The surface this binder covers is a mostly helical patch, edged by loops, on an HTH iclR-type domain-containing protein. It offers a leucine and a histidine to pack against, among small polar residues and positively charged side chains. The binder is a minibinder of 67 residues.

Target sequence: MGRSSLLHRPGTQTPGAEMSARKAGRHGADLAIDNRQLVWTALRKGHDDGRDWLTLDAIVAETGVMRKTATDYLRALVAGGYAEEQEHEKGTIGAFRMTRDGGVHAPRIRKDGSPVTQGAATLNLWRSMRGLRKFSVIDLVAHSNTPAVEVSEATAQTYCSMLLATGYLRVVQKAAPVYGRKAIYRLIRDDGPKPPMIQRVKQVFDPNTGKVYRKEGM

Starting binder: MTPEERIEHILDVLEAYLKTNDEINIDGFIEFRLDAKVPDFSPEEKAELERRMRALHDEYQRRRAAQ

Predicted structure:
């Protein structure tokens, strides 16, 4: 009786998306980003090629993403206005097409279609810096605001200040507000298209000694 | 706004930067604009916008070389 439950074979020769899903130990955040990007890229390619509807089976075959994962993201895209699900019978899954191109990067959206804006402003700021190379905060705000992503002056200023303090930027013109002169920065370190991310870490400060302690070995 | 009006606006913005900034990475500027500012443009519209942005950048490079 138990013999039939062991029909699967180890070492699948073409393990595509199964290999990607199998590597889930790469952490949920990384896996989710890869899967969403794969699905989005397939939709976008279909749109750019002038194809109308893509079935779930076609998307799964092209991307190797598990059906449930692909379906969840596709329906989030529909709720967010980025895609449309073809009319279909209750209890079935329709075909999908893109209706709004949010760009090369997969839209970060919740299941209800609302945007997840964490990190999107930082990416736009970094892309602006790499393009402009020399800029004020106002230049960054104007360049970084897109239809999909709002970037505030406060966010842009904070990112500039942190990148200046950590050696990515240099001041090439100091601010003089009385004379209408704004600070100008230059990008002096560009290690690639992925934005440097501000991170917050917990530490213990002891005012009796002036010492700082972090949880070491983590 | 029509596609042509949006293209003209993008070119006006690029020209304003080009007048005071000779360090622009035109490849990165174009890539971001096409991807994020006009994601809804067709491939043909994106190609036309890129062509015009590069032509404008080339014109300013020539003006600087002639100074």
């Amino acid at each position: 009786m138990g013999r039939s439950s062991l029909l699967h074979r180890p070492g699948t020769q073409t393990p595509g998306a199964e290999m990607s899903a199998r590597k889930a130990g790469r952490h949920g955040a990384d896996l989710a980003i890869d899967n969403r990007q794969l699905v989005w890229t397939a939709l976008r390619k279909g749109h750019d090629d002038g194809r109308d509807w893509l079935t779930l089976d076609a998307i799964v075959a092209e991307t190797g993403v598990m059906r449930k994962t692909a379906t969840d993201y596709l329906r989030a895209l529909v709720a967010g206005g980025y895609a449309e699900e073809q009319e279909h019978e209750k209890g079935t899954i329709g075909a999908f097409r893109m209706t709004r191109d949010g760009g090369v990067h997969a839209p970060r959206i919740r299941k209800d279609g609302s945007p997840v804006t964490q990190g999107a402003a930082t990416l736009n700021l970094w892309r602006s810096m790499r393009g402009l190379r020399k800029f004020s905060v106002i230049d960054l705000v104007a360049h970084s605001n897109t239809p999909a992503v709002e970037v505030s002056e406060a966010t842009a200023q904070t990112y500039c200040s942190m990148l200046l303090a950590t050696g990515y930027l240099r001041v090439v013109q100091k601010a003089a507000p009385v004379y209408g002169r704004k600070a100008i920065y230059r990008l002096i370190r560009d290690d690639g298209p992925k934005p440097p991310m501000i991170q917050r870490v917990k530490q213990v400060f002891d005012p009796n000694t002036g010492k700082v302690y972090r949880k070491e070995g983590m | 706004m029509t596609p042509e009006e949006r293209i003209e606006h993008i070119l006006d913005v690029l020209e304003a930067y080009l007048k005071t900034n000779d360090e622009i990475n035109i490849d990165g500027f174009i890539e971001f604009r096409l991807d994020a500012k006009v994601p809804d443009f067709s491939p043909e519209e994106k190609a036309e916008l890129e062509r015009r942005m590069r032509a404008l950048h080339d014109e300013y490079q020539r003006r600087r070389a002639a100074q």

All structures and binding outcomes here are computed, not measured. Each step edits the best binder so far, which we call the parent.

## Step 1: Positions 21, 31 and 36

The binder's Asn21 hydrogen-bonds to the target backbone at Leu132 and Lys134, its Glu31 forms a salt bridge with target Arg127, and its Ala36 rests on target Thr146. Would Asn21Thr, Glu31His and Ala36Pro tighten or loosen the grip?

Loosen it greatly, the prediction says, and no reliable pose emerges. Proline may disrupt the binder's second helix, though lost polar contacts could matter as much.

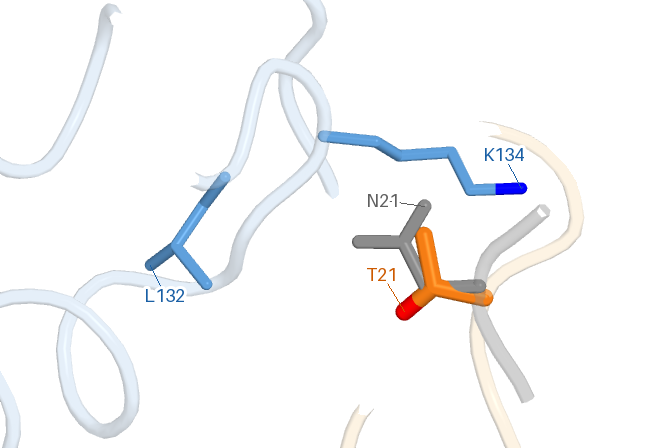
Asn21Thr on the parent's pose, with the old side chain gray, the new one orange, and target Leu132 and Lys134 blue. The close-ups each come from a single predicted structure, whose polar contacts are dashed; the text goes by what most predictions agree on, which may be fewer bonds.

## Step 2: Position 32

The binder's Phe32 nestles among target Asn124, Arg127, Ser128, His143, Ser144 and Thr146. If we introduce Phe32His, should we expect improvement?

No, expect a steep decline. The binder can no longer be placed with confidence, which suggests that a smaller, more polar ring fills this pocket poorly.

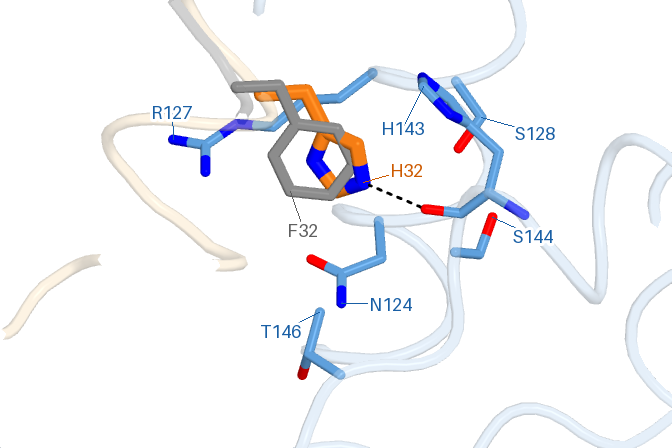
Phe32His among target Asn124, Arg127, Ser128, His143, Ser144 and Thr146.

## Step 3: Positions 17, 21 and 35

Near the hydrogen bonds of Asn21, the binder's Tyr17 lies against target Leu132 and Asp139. Its Asp35 pairs with target Arg127 and bonds to the backbone of target Val104. Do Tyr17Gly, Asn21Asp and Asp35Leu make a better binder?

No, a far worse one is predicted, with no dependable pose. Losing a ring and a salt bridge could each contribute.

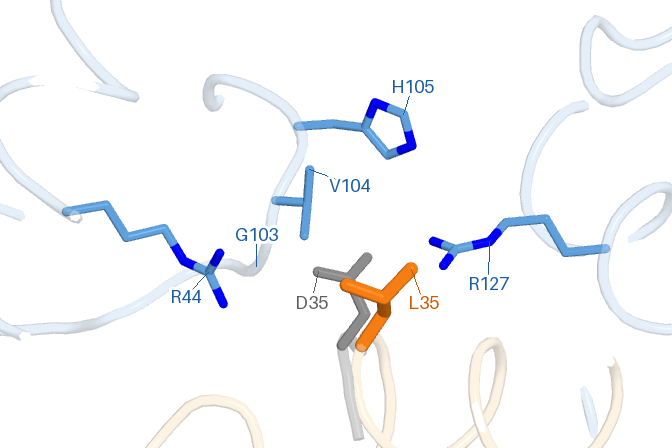
Asp35Leu on the parent's pose, near target Gly103, Val104 and Arg127.

## Step 4: Positions 32, 35 and 39

Beyond Phe32 in its pocket and Asp35 in its salt bridge, the binder's Pro39 touches target Asp101 and Gly102. Do Phe32Ile, Asp35Asn and Pro39Val reduce binding?

Yes, predicted binding falls sharply, and the placement becomes uncertain. Branched isoleucine may be a poor substitute for a flat ring, but we cannot separate it from the other edits.

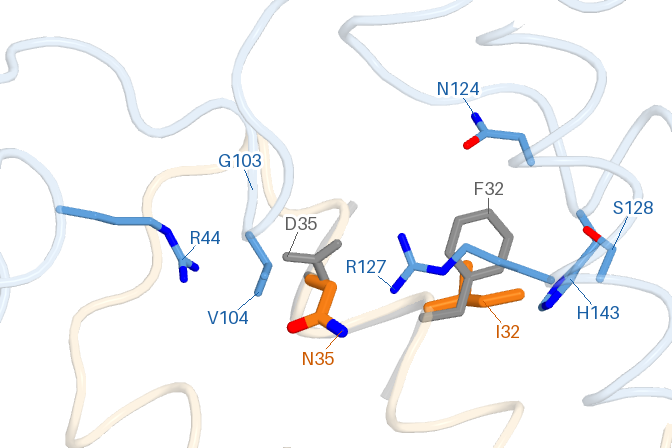
Phe32Ile and Asp35Asn on the parent's pose, near target Val104, Arg127 and His143.

## Step 5: Position 28

Gly28, in the binder's second helix, only grazes target Gly131. How does Gly28Asp change affinity?

It probably raises it, according to the model. The new aspartate lies against target Arg130. An acid plausibly suits this positive neighbourhood, although no salt bridge appears, and replacing glycine may also steady the helix. This design becomes the parent.

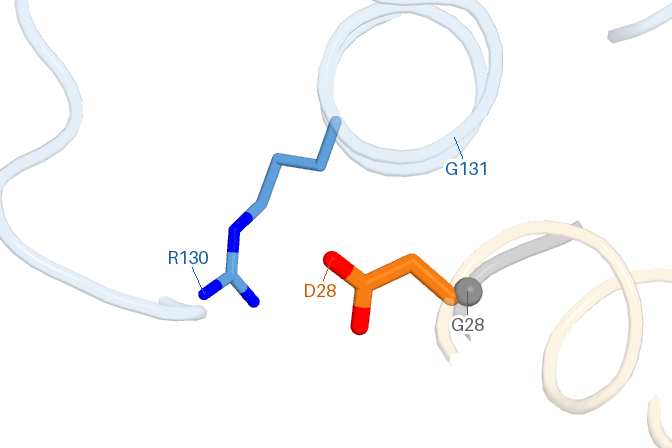
Gly28Asp beside target Arg130 and Gly131.

## Step 6: Positions 17, 23 and 32

The binder's Glu23 forms salt bridges with target Lys134 and Arg186, while its Tyr17 covers target Leu132 and its Phe32 fills the pocket. Would Tyr17Glu, Glu23Gln and Phe32Leu tighten or loosen the grip?

Loosen it badly, by the computation, which finds no convincing pose. Removing both rings and the bridging charge probably strips away too much support.

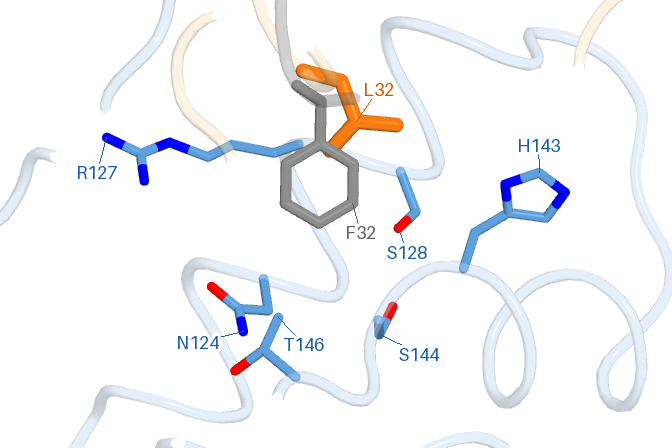
Phe32Leu amid target Asn124, Arg127, His143 and Thr146.

## Step 7: Positions 35, 37 and 39

The binder's Lys37 hydrogen-bonds to the target backbone at Ala142, His143 and Asn145. Its Asp35 pairs with target Arg127, and its Pro39 now just brushes target Asp101. If we introduce Asp35Phe, Lys37Leu and Pro39Glu, should the binder improve?

No, expect a large decline. Phe35 meets target Gly103 and Val104, and Glu39 gains a salt bridge with target Arg100, but Leu37 finds no lasting partner. The gains apparently cannot repay the lost polar contacts.

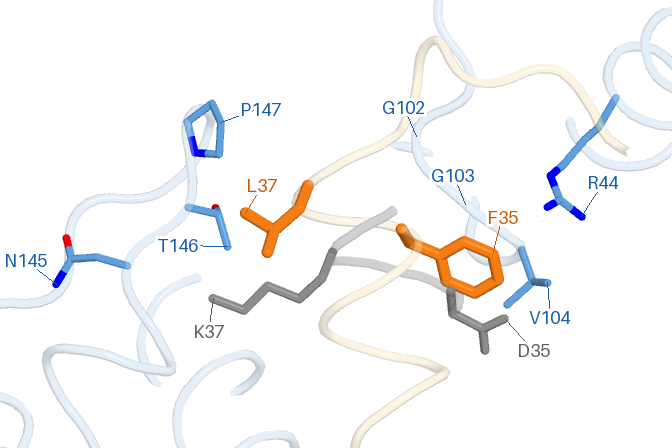
Asp35Phe and Lys37Leu near target Gly103, Val104, Asn145 and Thr146.

## Step 8: Positions 17, 32 and 37

The binder's Tyr17 leans on target Leu132 and Asp139, and its Phe32 and Lys37 both touch target His143. Do Tyr17Phe, Phe32His and Lys37Met make a better binder?

No, a worse one, as modelled. It docks differently, with Phe17 on target Asp34, Gln37 and Leu38, His32 on target Leu31, and Met37 on target Ala61, Thr63 and Gly64. Since Phe32His alone unsettles the pose, it may contribute to the move.

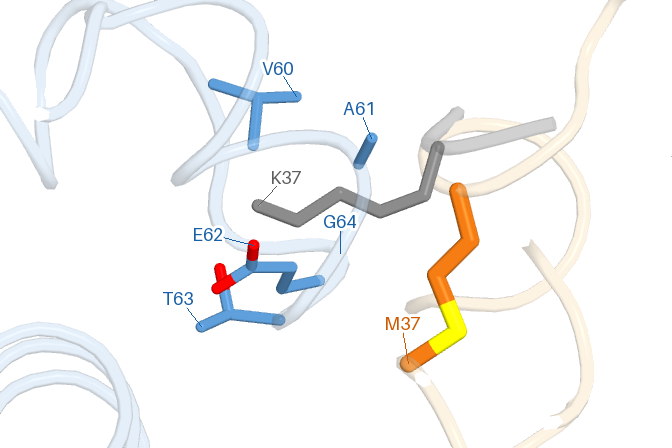
Lys37Met near target Ala61, Thr63 and Gly64, with the parent laid onto the new pose.

## Step 9: Positions 24, 29 and 37

The binder's Ile24 skims target Gly131 through Arg133, its Phe29 presses on target Leu132 and His143, and its Lys37 bonds to the target backbone. Do Ile24Asn, Phe29Gly and Lys37Thr reduce binding?

Yes, computed binding drops a long way, without a trustworthy pose. Glycine likely leaves a gap and loosens the helix, while threonine may lack the reach of lysine.

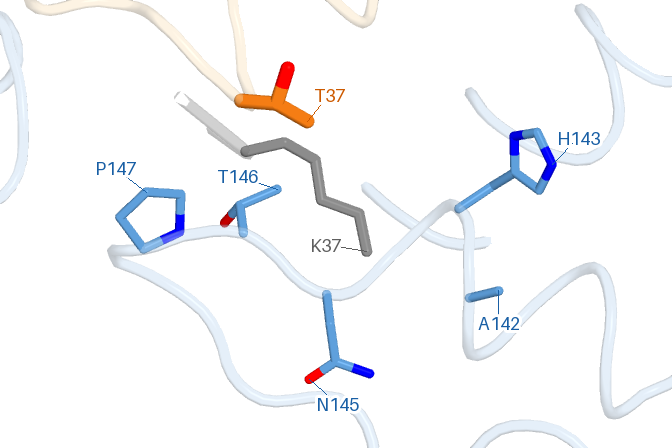
Lys37Thr near target Ala142, His143 and Asn145.

## Step 10: Positions 23, 33 and 35

The binder's Glu23 and Asp35 between them pair with target Lys134, Arg186 and Arg127, and its Arg33 rests on target His143. How do Glu23Trp, Arg33Tyr and Asp35Leu change affinity?

They probably lower it a great deal, says the model, which cannot settle on a pose. Trading acids for hydrophobic bulk may leave the target's positive charges without partners.

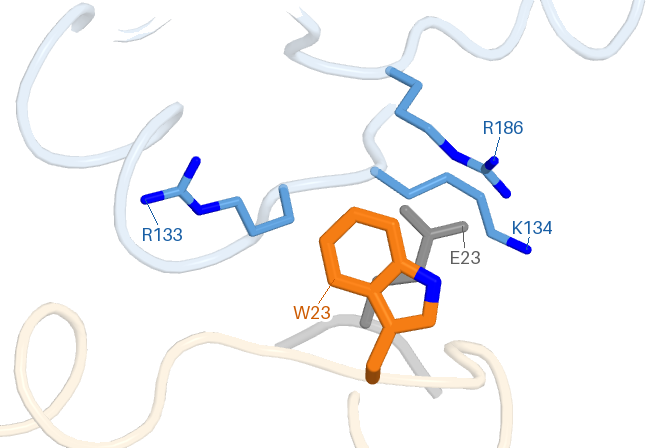
Glu23Trp beside target Arg133, Lys134 and Arg186.

## Step 11: Position 25

Asn25, in a binder loop, touches target Arg133 and shares a backbone-to-backbone hydrogen bond with target Gly131. Would Asn25Thr tighten or loosen the grip?

Loosen it severely, in the prediction, leaving the pose in doubt. Threonine has the same backbone atoms, but its branching close to the main chain may disfavor the loop shape that presents them.

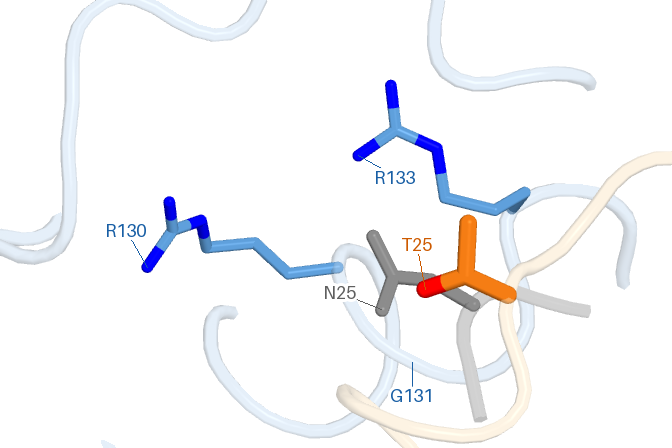
Asn25Thr on the parent's pose, near target Arg130, Gly131 and Arg133.

## Step 12: Position 32

In this parent, Phe32 contacts target Asn124, Arg127, His143, Ser144 and Thr146. If we introduce Phe32Trp, should we expect improvement?

No, expect a major decline, with no credible docking. Tryptophan is probably too large. Taken with the histidine result, this suggests a pocket selective for both size and polarity.

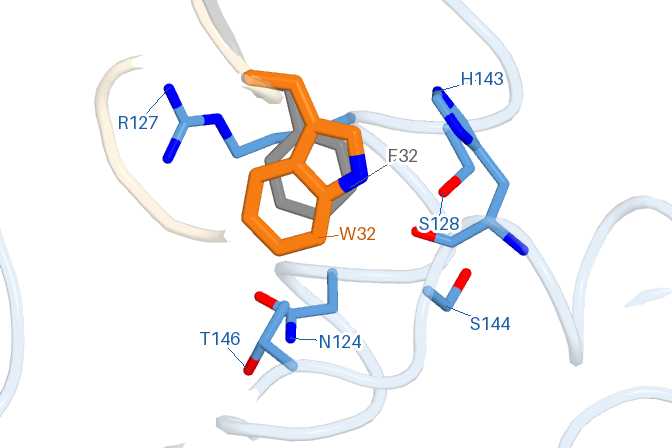
Phe32Trp on the parent's pose, among target Asn124, Arg127, His143 and Thr146.

## Step 13: Position 36

The binder's Ala36 sets its methyl group against target Thr146. Does Ala36Leu make a better binder?

No, the prediction is a worse one. Leucine still touches target Thr146, but the binder's Arg33 loses contact with target His143. The added bulk may nudge the helix away.

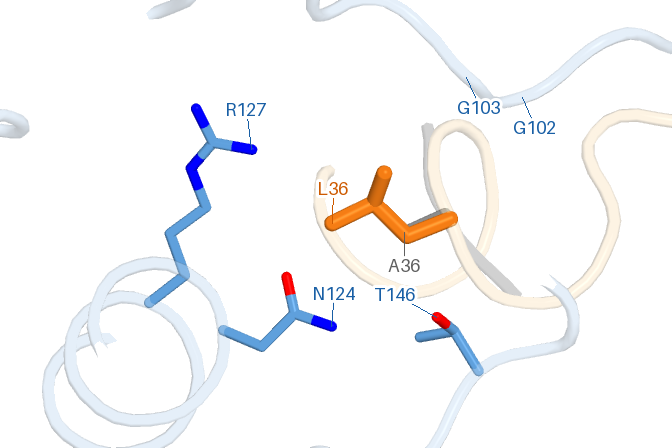
Ala36Leu near target Asn124, Arg127 and Thr146.

## Step 14: Positions 24, 29 and 37

Recall that the binder's Ile24 hardly reaches the target, its Phe29 covers target Leu132 and His143, and its Lys37 bonds to the backbone around target His143. Do Ile24Val, Phe29Tyr and Lys37His reduce binding?

No, they increase predicted binding. Val24 stays marginal, and Tyr29 keeps the old ring's partners. His37 retains the backbone bond to target His143, gives up the others, and lies against target His143 and Thr146. That packing may help, though no edit is tested alone. All three pass into the new parent.

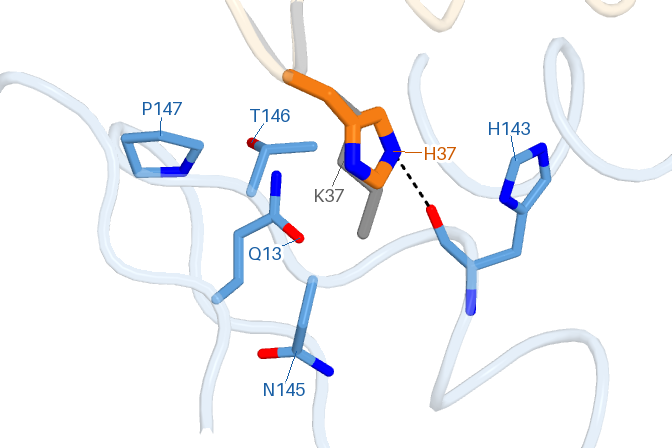
Lys37His near target His143, Asn145 and Thr146, with the previous parent laid onto the new pose.

## Step 15: Position 22

Asp22, in the binder's loop, makes only glancing contact with target Lys134. How does Asp22Pro change affinity?

It is expected to lower it sharply. The pose shifts, bringing binder Val13 onto target Ala142 and His143 and letting binder Tyr17 bond to the backbone of target Lys134. Meanwhile, the binder's Asn21 loses its hydrogen bonds, so proline probably reshapes the loop at its neighbour's expense.

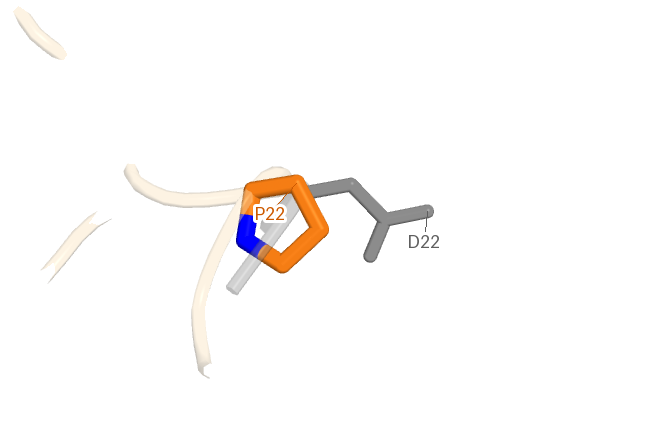
Asp22Pro, with the parent laid onto the new pose and no target residue close enough to draw.

## Step 16: Position 5

Glu5, in the binder's first helix, has no persistent contact with the target. Would Glu5Asp tighten or loosen the grip?

Likely neither, as the prediction is about the same. Aspartate keeps the charge and also stays clear of the target, which presumably explains it. The parent keeps Glu5.

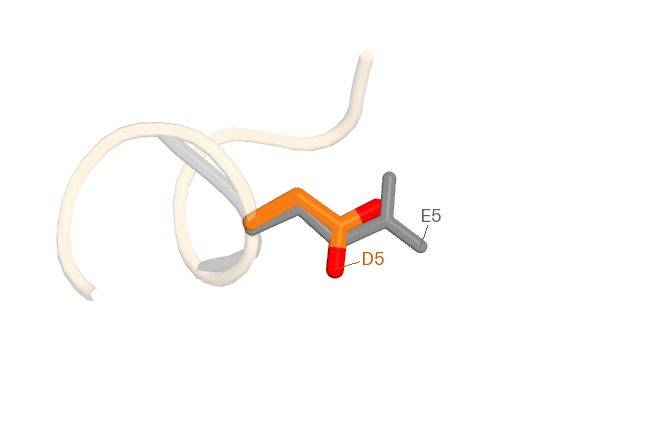
Glu5Asp, with the parent laid onto the new pose and no target residue near enough to show.

## Step 17: Positions 19, 25 and 36

The binder's Lys19 has no regular target partner, its Asn25 meets target Gly131 and Arg133, and its Ala36 touches target Thr146. If we introduce Lys19Tyr, Asn25Asp and Ala36Thr, should we expect improvement?

No, expect a heavy decline. Tyr19 stays free, Thr36 keeps its contact, and Asp25 adds a salt bridge with target Arg133. The binder's Tyr17 and Asp22 gain polar contacts too. Yet its Phe32 loses target Ser144 and Thr146, and its Glu23 loses packing against target Arg186. Bulk at position 36 may again disturb its neighbours, though the cause is not isolated.

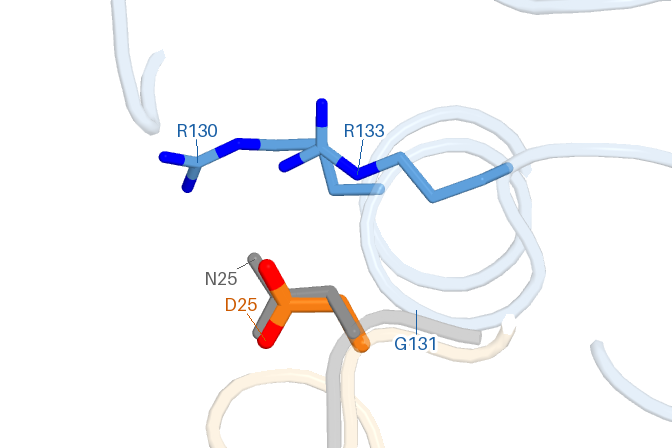
Asn25Asp beside target Arg130, Gly131 and Arg133.

## What this target wants

The best design carries Ile24Val, Gly28Asp, Phe29Tyr and Lys37His. It is predicted to bind far better than the start, with a confidently modelled interface.

Final binder: MTPEERIEHILDVLEAYLKTNDEVNIDDYIEFRLDAHVPDFSPEEKAELERRMRALHDEYQRRRAAQ

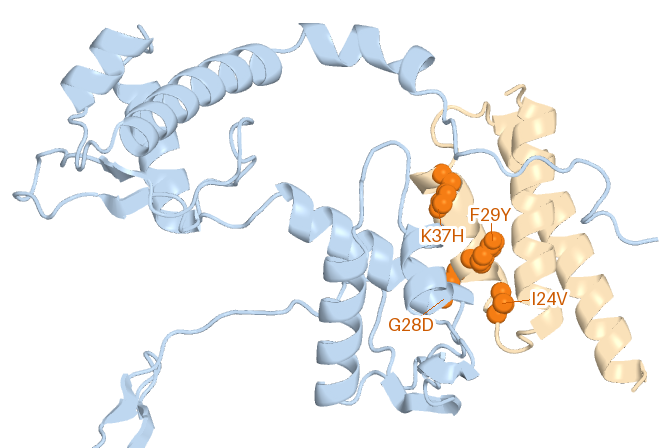
The final complex, with the target pale blue, the binder pale orange, and side chains that differ from the start as orange spheres.

The predictions favor phenylalanine at binder position 32, in the pocket between target Arg127 and His143, with a small alanine nearby at 36. They favor aspartate over glycine at 28, facing target Arg130. Tyrosine at 29 and histidine at 37, both against target His143, are supported only as a set with valine at 24.

The favored designs also keep the binder's Asn21 and Asn25 bonded to the target backbone, its aromatic Tyr17 over target Leu132, and its acids at 23 and 35 opposite target Lys134, Arg186 and Arg127. Apart from Asn25, these are tested only in combinations, so their individual worth is less certain.

The predictions argue against a larger or more polar ring at 32, bulk at 36, proline at 22 and threonine at 25. They also warn against gaining a new salt bridge at the cost of contacts already in place.